# Side-chain preferences of a nanobody against a KaiC-like protein

A tyrosine on a helix, in contact with several binder side chains at once, was the most distinctive residue of the site examined here. The target was a KaiC-like domain-containing protein from Candidatus Micrarchaeota, and the binder was a nanobody (VHH). All structures and outcomes described here were predicted by a model, and none was measured experimentally.

Target sequence: MAEVEELYNILKEKLMKSELEETISITTTVDLPKLDLALFKILIQDNGMSGIITCINRPHTYYAKLLSTNGINADDVYYVDACSPILHTPSESFFLDTDKPEKNVWFVRDISDLSFLQIELYEVAKRLVNTSKGKRGFLLLEGLASLGLYNDPTSLGKFLHDLSIRARSFHVYMIILMEKDDALGNLIRTICDNNYQI

Starting nanobody: EVQLVESGGGTVQPGGSLRLSCEVSGTNFSIISIGWDRQAPGKQRELVATILDDGSILYADSVKGRFAISRDKDKNTVYLEMNNLKPEDTAVYYCDVIVLDPVTDFVSVSWGQGTQVTVSS

A model of the two together, with the target as the first chain:
């Protein structure tokens, strides 16, 4: 069984060998909460990185709860949440108003036009750069298969390629999570500097 | 260190036009991007328009076709031409720049003090 400690040790060795500004993919069959937690322990807890989490399949509240219940400081974690506006996801508050500011959360209401996601990621990247004060940041992109349901492969490929170029310019370590071999596997391999199977 | 000087805000009627400008000065940096954010009362600050280092331009969908961003590289000045202004464009507009310090290899962002744009009938 792949426990968080086992995933942490495996990922730590792989990630510590990566060069700065790299784009990587992690393909896994393991439980995503355990993978997420292992990554956050390495990136946030051990390395003090600021980060962007792109919330496609899970709302920002899932990630915030995962961090808080595991004692990981999330003050410099930013969310681009395309999940909450589409789904009536319960929050820990009685009311969620996506039109009002929420600390470190930017909502995207339409993932069938990737320009909305692109714009919000760019805006949030400015916030990340401001708080990192010269430290490296990370960008975690999950839900690639879900994006593919709403966008043709050419548009998605251009989006990912452009995002990787901008992440490099901002000194942001870009991590693409894939739960299984994806129809976009060849494109991801071309875009990413390293591709890991866990 | 980077300095930003903004100008061009004001009050206009719906359908009116304004031109914002931002001069960027300082030494020992490379510009990665330069552009404009805005923040309306009670809303999050949002991207309006940005010019990237490869010359590509991003616009928020709410301003496409109405706003135009341009850069005078000789003067290190960025402009935002705002046409067909609507009440929802009322906000404080901030010039921003993302720079790379070639000595430290640090990436940083600077914002201007902001300039008020008010669109009222």
């Amino acid at each position: 069984m792949a426990e968080v400690e086992e995933l942490y040790n495996i990922l730590k060795e792989k990630l510590m060998k990566s060069e700065l500004e790299e784009t990587i993919s992690i393909t896994t069959t393991v439980d995503l909460p355990k993978l997420d937690l292992a990554l956050f322990k390495i990136l946030i807890q051990d390395n003090g990185m600021s980060g962007i989490i792109t919330c496609i399949n899970r709302p920002h509240t899932y990630y915030a709860k995962l961090l808080s219940t595991n004692g990981i400081n999330a003050d410099d974690v930013y969310y681009v949440d395309a999940c909450s506006p589409i789904l009536h996801t319960p929050s820990e508050s009685f009311f969620l108003d996506t039109d009002k500011p929420e600390k470190n959360v930017w909502f995207v209401r339409d993932i069938s036009d990737l320009s909305f996601l692109q714009i919000e990621l760019y805006e949030v990247a400015k916030r990340l750069v401001n708080t990192s004060k010269g430290k490296r940041g990370f960008l975690l992109l999950e839900g690639l298969a879900s994006l593919g349901l709403y966008n043709d492969p050419t548009s998605l490929g251009k989006f990912l390629h452009d995002l990787s170029i901008r992440a490099r310019s901002f000194h942001v370590y870009m991590i693409i999570l894939m739960e299984k071999d994806d129809a976009l596997g060849n494109l991801i391999r071309t875009i990413c500097d390293n591709n890991y199977q866990i | 260190e980077v300095q930003l000087v903004e100008s061009g805000g004001g009050t206009v009627q719906p359908g009116g036009s304004l031109r914002l400008s931002c001069e960027v000065s300082g030494t020992n940096f490379s510009i990665i991007s330069i552009g404009w954010d805005r923040q309306a009362p009670g809303k999050q600050r949002e991207l309006v328009a940005t010019i990237l280092d490869d010359g590509s331009i991003l616009y928020a969908d709410s301003v496409k076709g109405r706003f135009a961003i341009s850069r005078d590289k000789d003067k290190n000045t960025v402009y935002l031409e705002m046409n067909n202004l609507k009440p929802e464009d009322t906000a404080v507009y901030y010039c921003d720049v993302i720079v790379l310090d070639p000595v430290t290899d640090f990436v940083s962002v600077s914002w201007g003090q902001g300039t008020q744009v008010t669109v009222s009938s």

Numbering is sequential along each chain and follows no antibody scheme. At the start, the tyrosine, target Y122, touched binder S33, L47, T50, L52 and L58. Target K126 formed salt bridges with binder D37 and D96, while CDR3 covered target V129, F170 and H171. Each design was built on the running best, initially this nanobody, and its substitutions were carried forward only if it improved on that parent.

## 1. V109->N

Binder V109, in CDR3, rested against target V129 and N130. The V109->N variant was predicted to associate less readily than the running best. The asparagine only grazed the target and the binder shifted, suggesting that a polar amide was a poor replacement for nonpolar packing beside target V129.

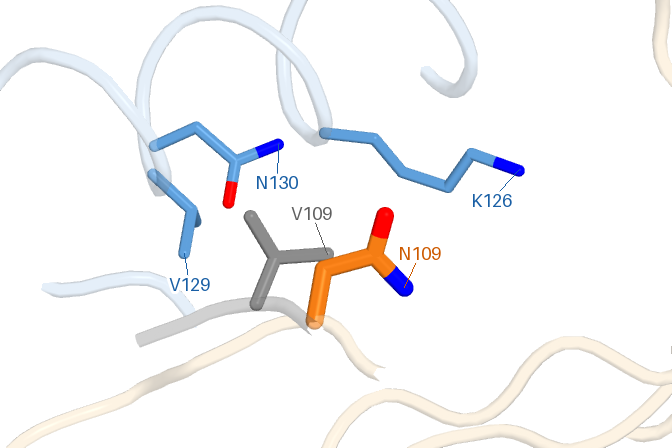
V109->N beside target K126, V129 and N130, with the old side chain gray, the new one orange and target residues blue. Here and below, any dashes link polar atoms that lie close in one sampled model; the text goes by what most predictions agree on, which may be fewer bonds.

## 2. S33->Y + T50->Y

Binder S33 in CDR1 hydrogen-bonded to target Y122, and binder T50 in CDR2 packed against the same residue. With both changed to tyrosine, the binder was expected to bind far less avidly. The model could not place it reliably, so the new contacts were unknown. Two added rings may have overcrowded target Y122.

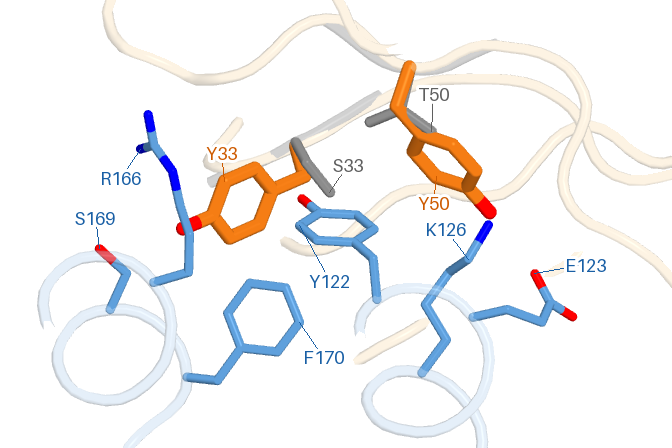
S33->Y + T50->Y laid onto the earlier design's pose, near target Y122, K126, R166 and F170.

## 3. S33->A

This substitution removed the hydroxyl of binder S33, a hydrogen-bond partner of target Y122. Per the model, it probably boosted affinity, and S33->A was carried forward. The alanine made no persistent contact in this structure, although binder V109 gained packing against target K126. The contacts did not readily explain the gain; perhaps the hydrogen bond had not repaid the cost of stripping water from the serine.

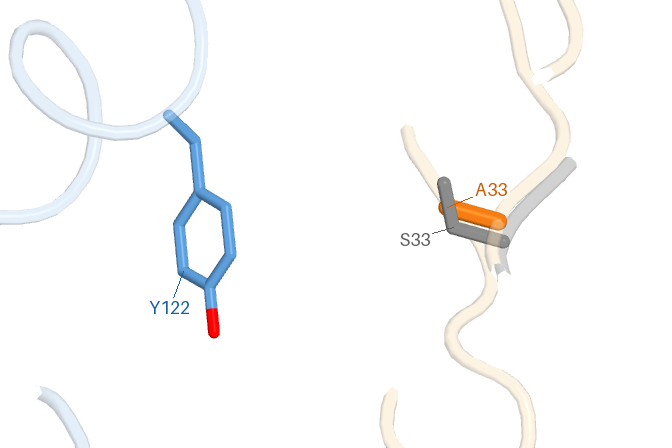
S33->A beside target Y122.

## 4. I98->F + V107->Q + S108->M

In CDR3, I98 lay against target K126 and F170, V107 covered target V129, F170 and H171, and S108 brushed target V129. Following these substitutions, modelled binding was weaker. Binder F98 exchanged target K126 for V129. Binder Q107 hydrogen-bonded to the target S169 backbone but packed only against F170, which binder I32 no longer reached. Disrupted nonpolar packing was a plausible cause, though no single substitution could be blamed.

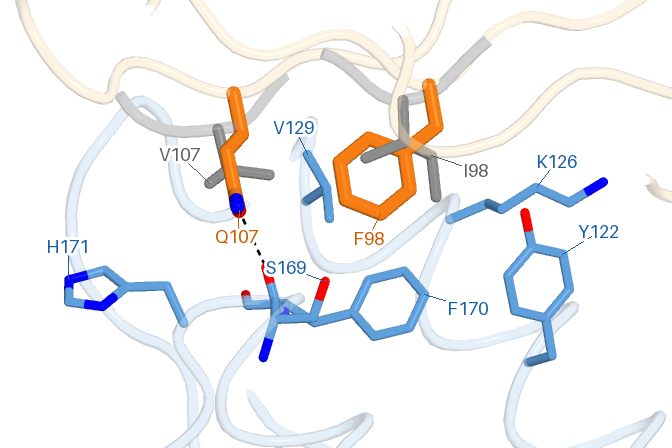
V107->Q and I98->F among target K126, V129, S169, F170 and H171.

## 5. V107->Y

Binder V107, seated against target V129, F170 and H171, was next changed alone. The tyrosine variant was predicted to associate less readily than the running best. It made a backbone hydrogen bond with target S169 and lay against S169 and F170, leaving V129 and H171. Binder I32 also lost target F170. The long, polar-tipped ring apparently fitted this patch less well than valine.

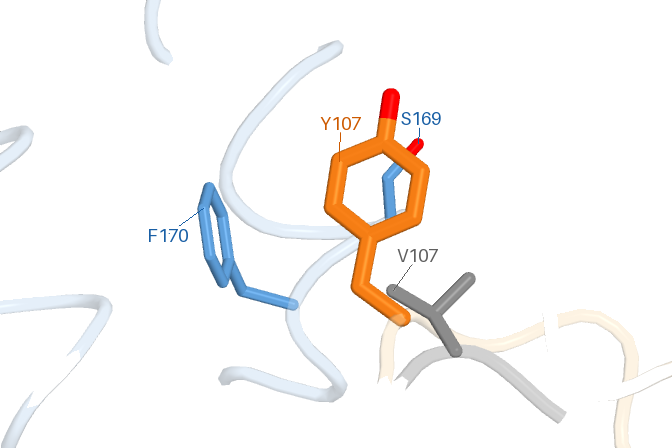
V107->Y near target S169 and F170, with the old binder laid onto the new pose.

## 6. L52->F + V107->L

Binder L52, in CDR2, touched target Y122 and R166, while binder V107 again began against target V129, F170 and H171. With L52->F + V107->L, the binder was expected to bind more avidly, and both were retained. Binder F52 kept its partners and added target F170, binder L107 preserved the valine's contacts, and binder L58 reached target Q118. Fuller hydrophobic coverage probably outweighed the contacts lost by framework Q44, but the substitutions were not tested separately.

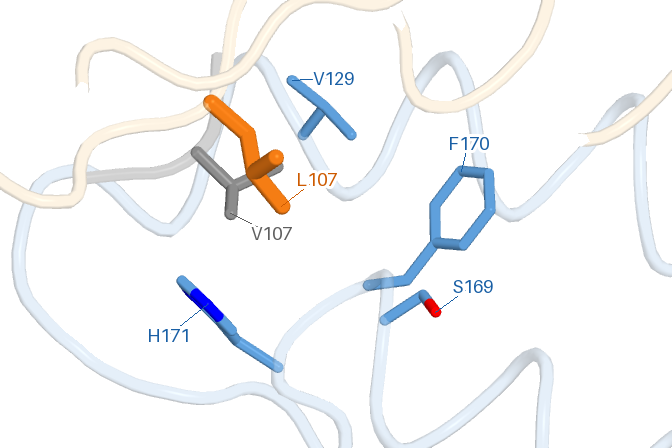
V107->L beside target V129, S169, F170 and H171.

## 7. D105->T + L107->F

In CDR3, D105 skimmed target H171, and the new L107 covered target V129, F170 and H171. Per the model, this pair probably lowered affinity sharply. Binder T105 remained peripheral, and F107 added target S169 to the leucine's partners. However, binder A33 lost the packing against target Y122 that it had by then acquired. The rigid ring may have disturbed the wider fit, although loss of the aspartate could also have contributed.

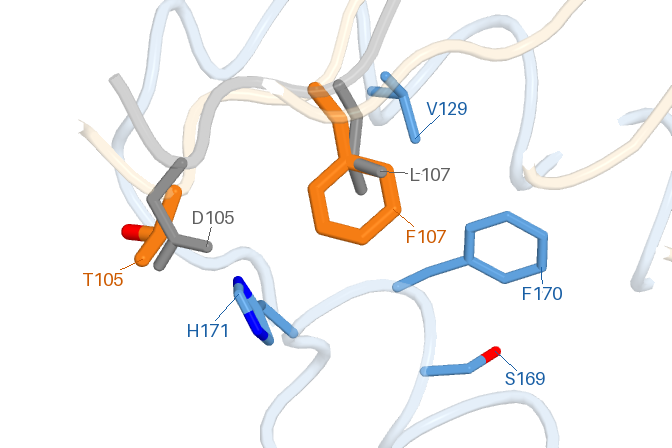
L107->F and D105->T near target V129, S169, F170 and H171.

## 8. D53->L + L58->Q

In CDR2, D53 lightly touched target S169, and L58 lay against target Q118 and Y122. Following these substitutions, predicted binding was much weaker. Binder L53 found no stable partner. Binder Q58 left target Y122, packing against Q118 and I119 and hydrogen-bonding to R166, which lost its bond to binder S56. Trading nonpolar cover of the tyrosine for a competing polar contact may have been costly.

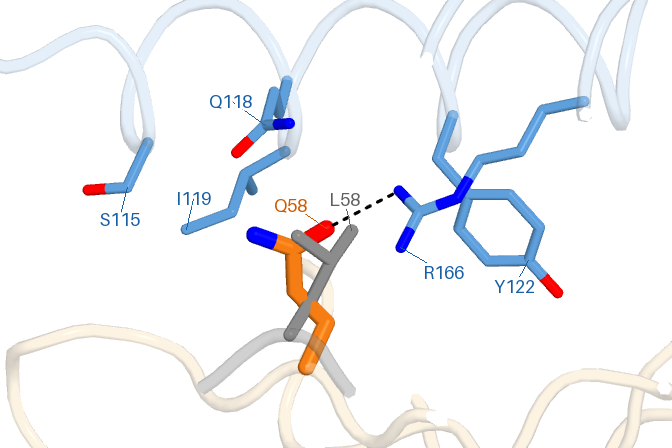
L58->Q among target Q118, I119, Y122 and R166.

## 9. L58->R + F106->L + S108->K

Binder L58 contacted target Q118 and Y122; in CDR3, F106 rested on target G134 and S108 grazed target V129. This variant was predicted to associate far less readily than the running best. Binder R58 kept target Y122 and formed a salt bridge with D162, but lay close to the positive R166. Binder L106 and K108 made only marginal contact, and A33 lost target Y122. Charge repulsion and poorer packing could both have played a part.

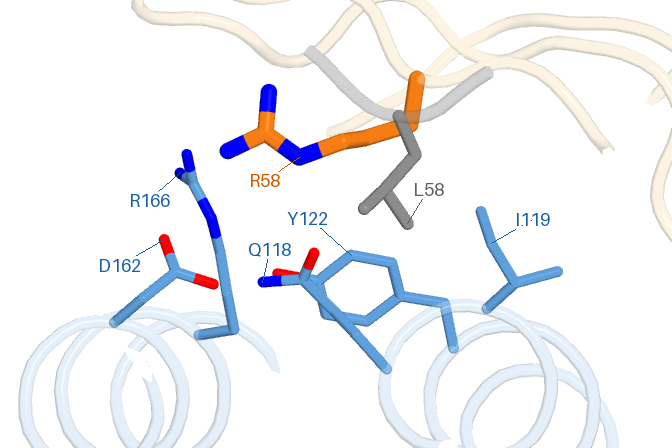
L58->R near target Q118, Y122, D162 and R166.

## 10. D53->S + L100->K + F106->I

Binder D53 and L100, the latter in CDR3, just reached target S169 and H171 respectively, while binder F106 lay on target G134. With these substitutions, the binder was expected to bind about as before, and they were set aside. All three new side chains touched the target only faintly, and binder D105 gained a backbone hydrogen bond to target H171. These positions seemed tolerant, unless opposing effects had cancelled.

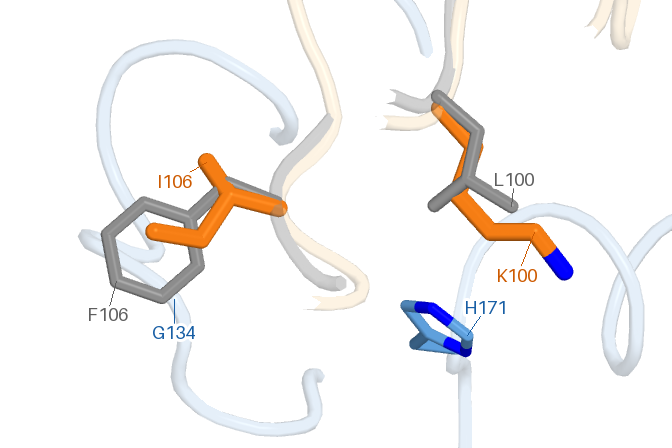
F106->I and L100->K near target G134 and H171.

## 11. D53->Y

Binder D53, in glancing contact with target S169, was replaced alone by tyrosine. Per the model, this probably left affinity about the same, and the running best stood. The ring made no lasting contact, suggesting that neither charge nor size mattered much at this edge.

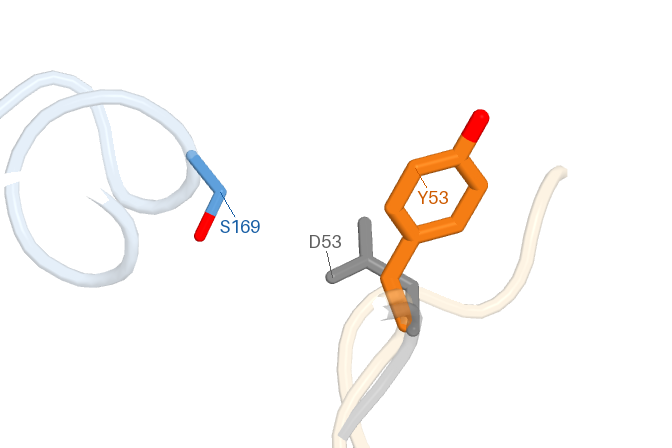
D53->Y near target S169.

## 12. F52->I + V109->F

Binder F52 spanned target Y122, R166 and F170, and binder V109 sat against target K126 and V129. Following both substitutions, computed binding was weaker. Binder I52 retained only target R166. Binder F109 kept target K126 and gained a backbone hydrogen bond to N130, but lost V129. Both positions thus gave up hydrophobic partners, and either loss might have explained the decline.

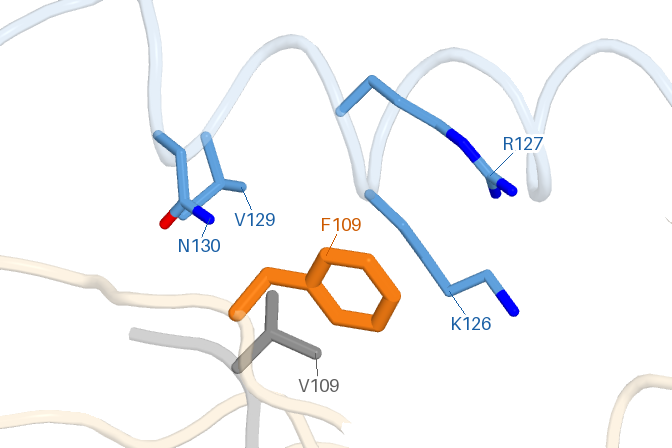
V109->F beside target K126, R127, V129 and N130.

## 13. D105->Y

Binder D105 had only a light contact with target H171. The tyrosine variant was predicted to associate less readily than the running best. The new residue was equally peripheral, and binder V109 even gained packing against target N130, so the contacts did not account for the result.

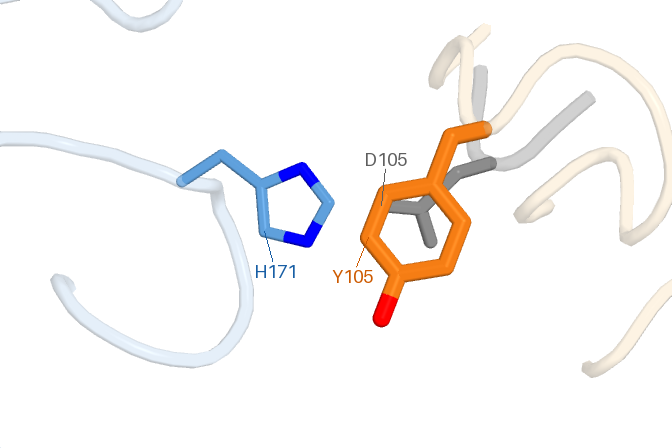
D105->Y near target H171.

## 14. Y59->L + I98->W + D105->L

Binder I98 lay against target Y122, K126 and F170, whereas binder Y59, in CDR2, and D105 skimmed target I119 and H171 respectively. With these substitutions, the binder was expected to bind much less avidly. Binder W98 reached target A125 and V129 but left Y122, while binder L59 stayed marginal and L105 had no consistent partner. The binder shifted, separating its I32, A33 and L107 from target F170, Y122 and H171 respectively. Tryptophan may have acted as a wedge, though its effect was not isolated.

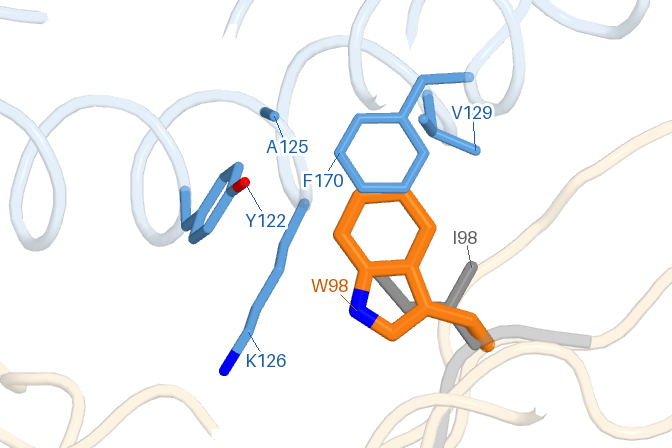
I98->W among target Y122, A125, K126, V129 and F170.

## 15. T50->W + Y59->L

Binder T50 packed against target Y122, and binder Y59 brushed target I119. Per the model, T50->W + Y59->L probably lowered affinity. Binder L59 remained marginal, while W50 spread across target Y122, K126 and F170. Binder A33 and I98 both lost target Y122, and I98 also lost target K126. The indole seemed to have gained its contacts by displacing its neighbours.

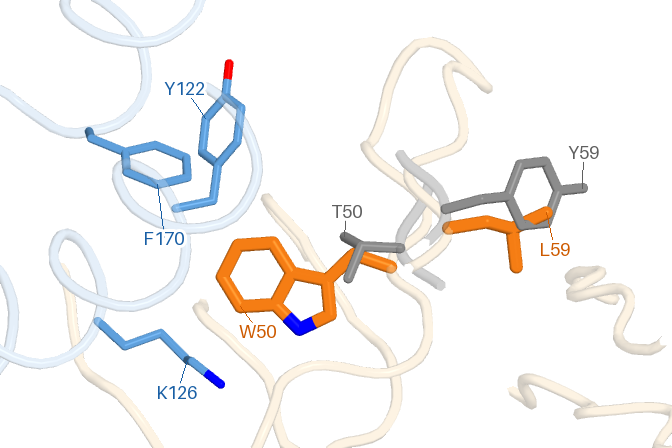
T50->W + Y59->L with target Y122, K126 and F170.

## 16. D96->N + D105->R + F106->K

In CDR3, D96 formed a salt bridge with target K126, D105 grazed target H171, and F106 lay on target G134. Following these substitutions, modelled binding was weaker. Binder N96 only brushed target Y122 and K126, binder R105 stayed peripheral, and binder K106 had no settled contact. The lost salt bridge was a likely contributor, although the other charge changes could not be excluded.

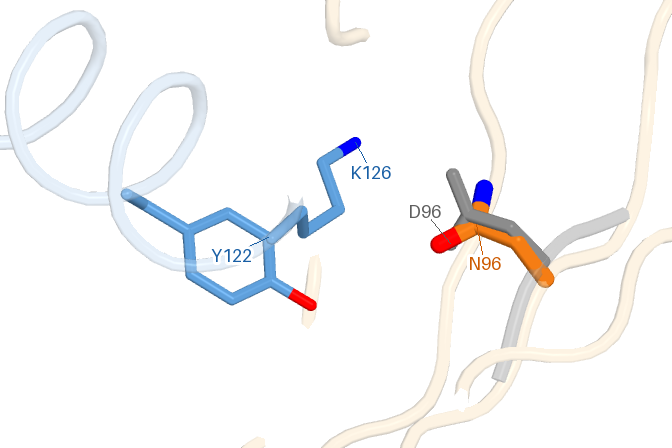
D96->N beside target Y122 and K126.

## 17. D53->S + I98->V + F106->I

Binder I98 contacted target Y122, K126 and F170, while binder D53 skimmed target S169 and binder F106 rested on target G134. This variant was predicted to associate more readily than the running best, and all three substitutions were kept. Binder V98 retained target K126 and F170, binder S53 and I106 made little or no contact, and framework K64 gained a salt bridge with target D113.

D53->S and F106->I had also appeared in the neutral design 10, hinting that the smaller residue at 98 let the surfaces settle together. That design included L100->K, however, so the comparison did not isolate the valine.

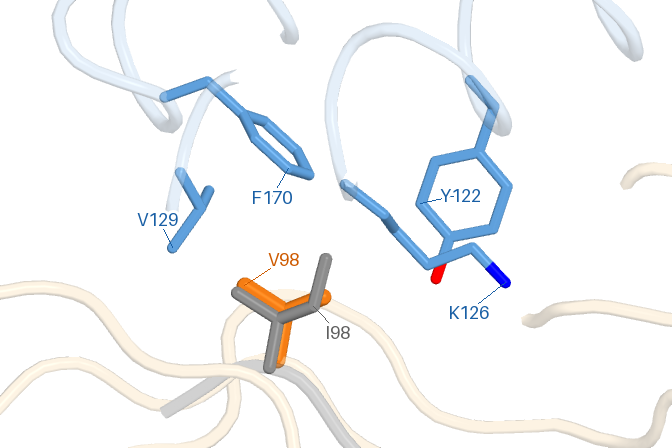
I98->V among target Y122, K126, V129 and F170.

## 18. Y59->D

Binder Y59 lay at the limit of contact with target I119. With Y59->D, the binder was expected to bind much as before, and the substitution was not adopted. The aspartate was similarly marginal. Binder L58 gained packing against target Y122, while binder K64 lost its bonds to target D113 and S115, changes that may have offset each other.

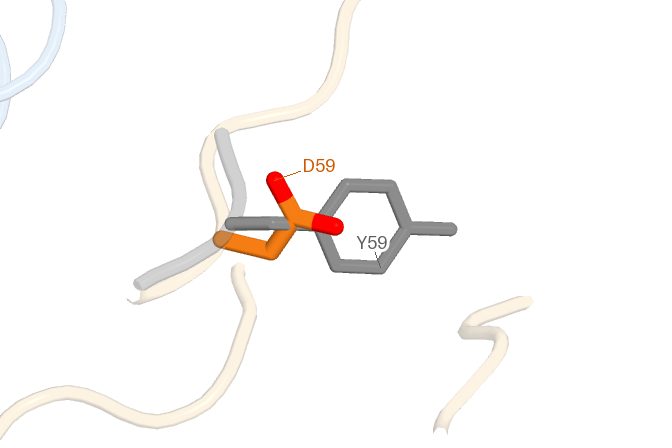
Y59->D, with no target residue close enough to be drawn.

## The final design and the preferences of the site

Design 17 was the best overall, and was predicted to bind far better than the starting nanobody. It carried S33->A + L52->F + D53->S + I98->V + F106->I + V107->L.

Final sequence: EVQLVESGGGTVQPGGSLRLSCEVSGTNFSIIAIGWDRQAPGKQRELVATIFSDGSILYADSVKGRFAISRDKDKNTVYLEMNNLKPEDTAVYYCDVVVLDPVTDILSVSWGQGTQVTVSS

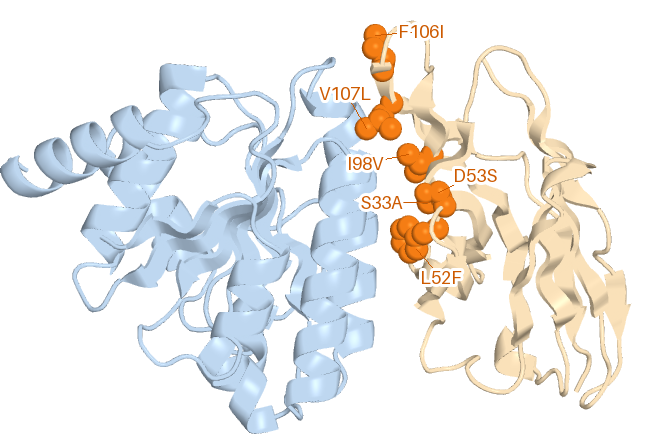
The whole final complex, with the target pale blue, the binder pale orange and side chains that differ from the start as orange spheres.

The predictions favored close, largely nonpolar packing around target Y122 and F170. On the binder, this meant small residues at 33 and 50, phenylalanine at 52, and aliphatic side chains elsewhere: valine at 98 and 109, and leucine at 58 and 107. Binder I32 and L47 completed this surface but were never varied. Polar contacts accompanied the packing, with binder D37 and D96 paired with target K126, binder S56 with target R166, and binder K64 with target D113 and S115.

The predictions disfavored designs with aromatic residues at binder positions 33, 50, 98, 107 or 109, polar or charged replacements at 58, 107 or 109, or loss of the acid at 96, although much of this evidence came from combined substitutions. Binder positions 53 and 59, and probably 100 and 106, were more permissive, whereas every design that replaced D105 fared worse despite its slight contact. Overall, the model favored a snug hydrophobic fit beside acidic partners for target K126, and new contacts seldom helped when they displaced that fit.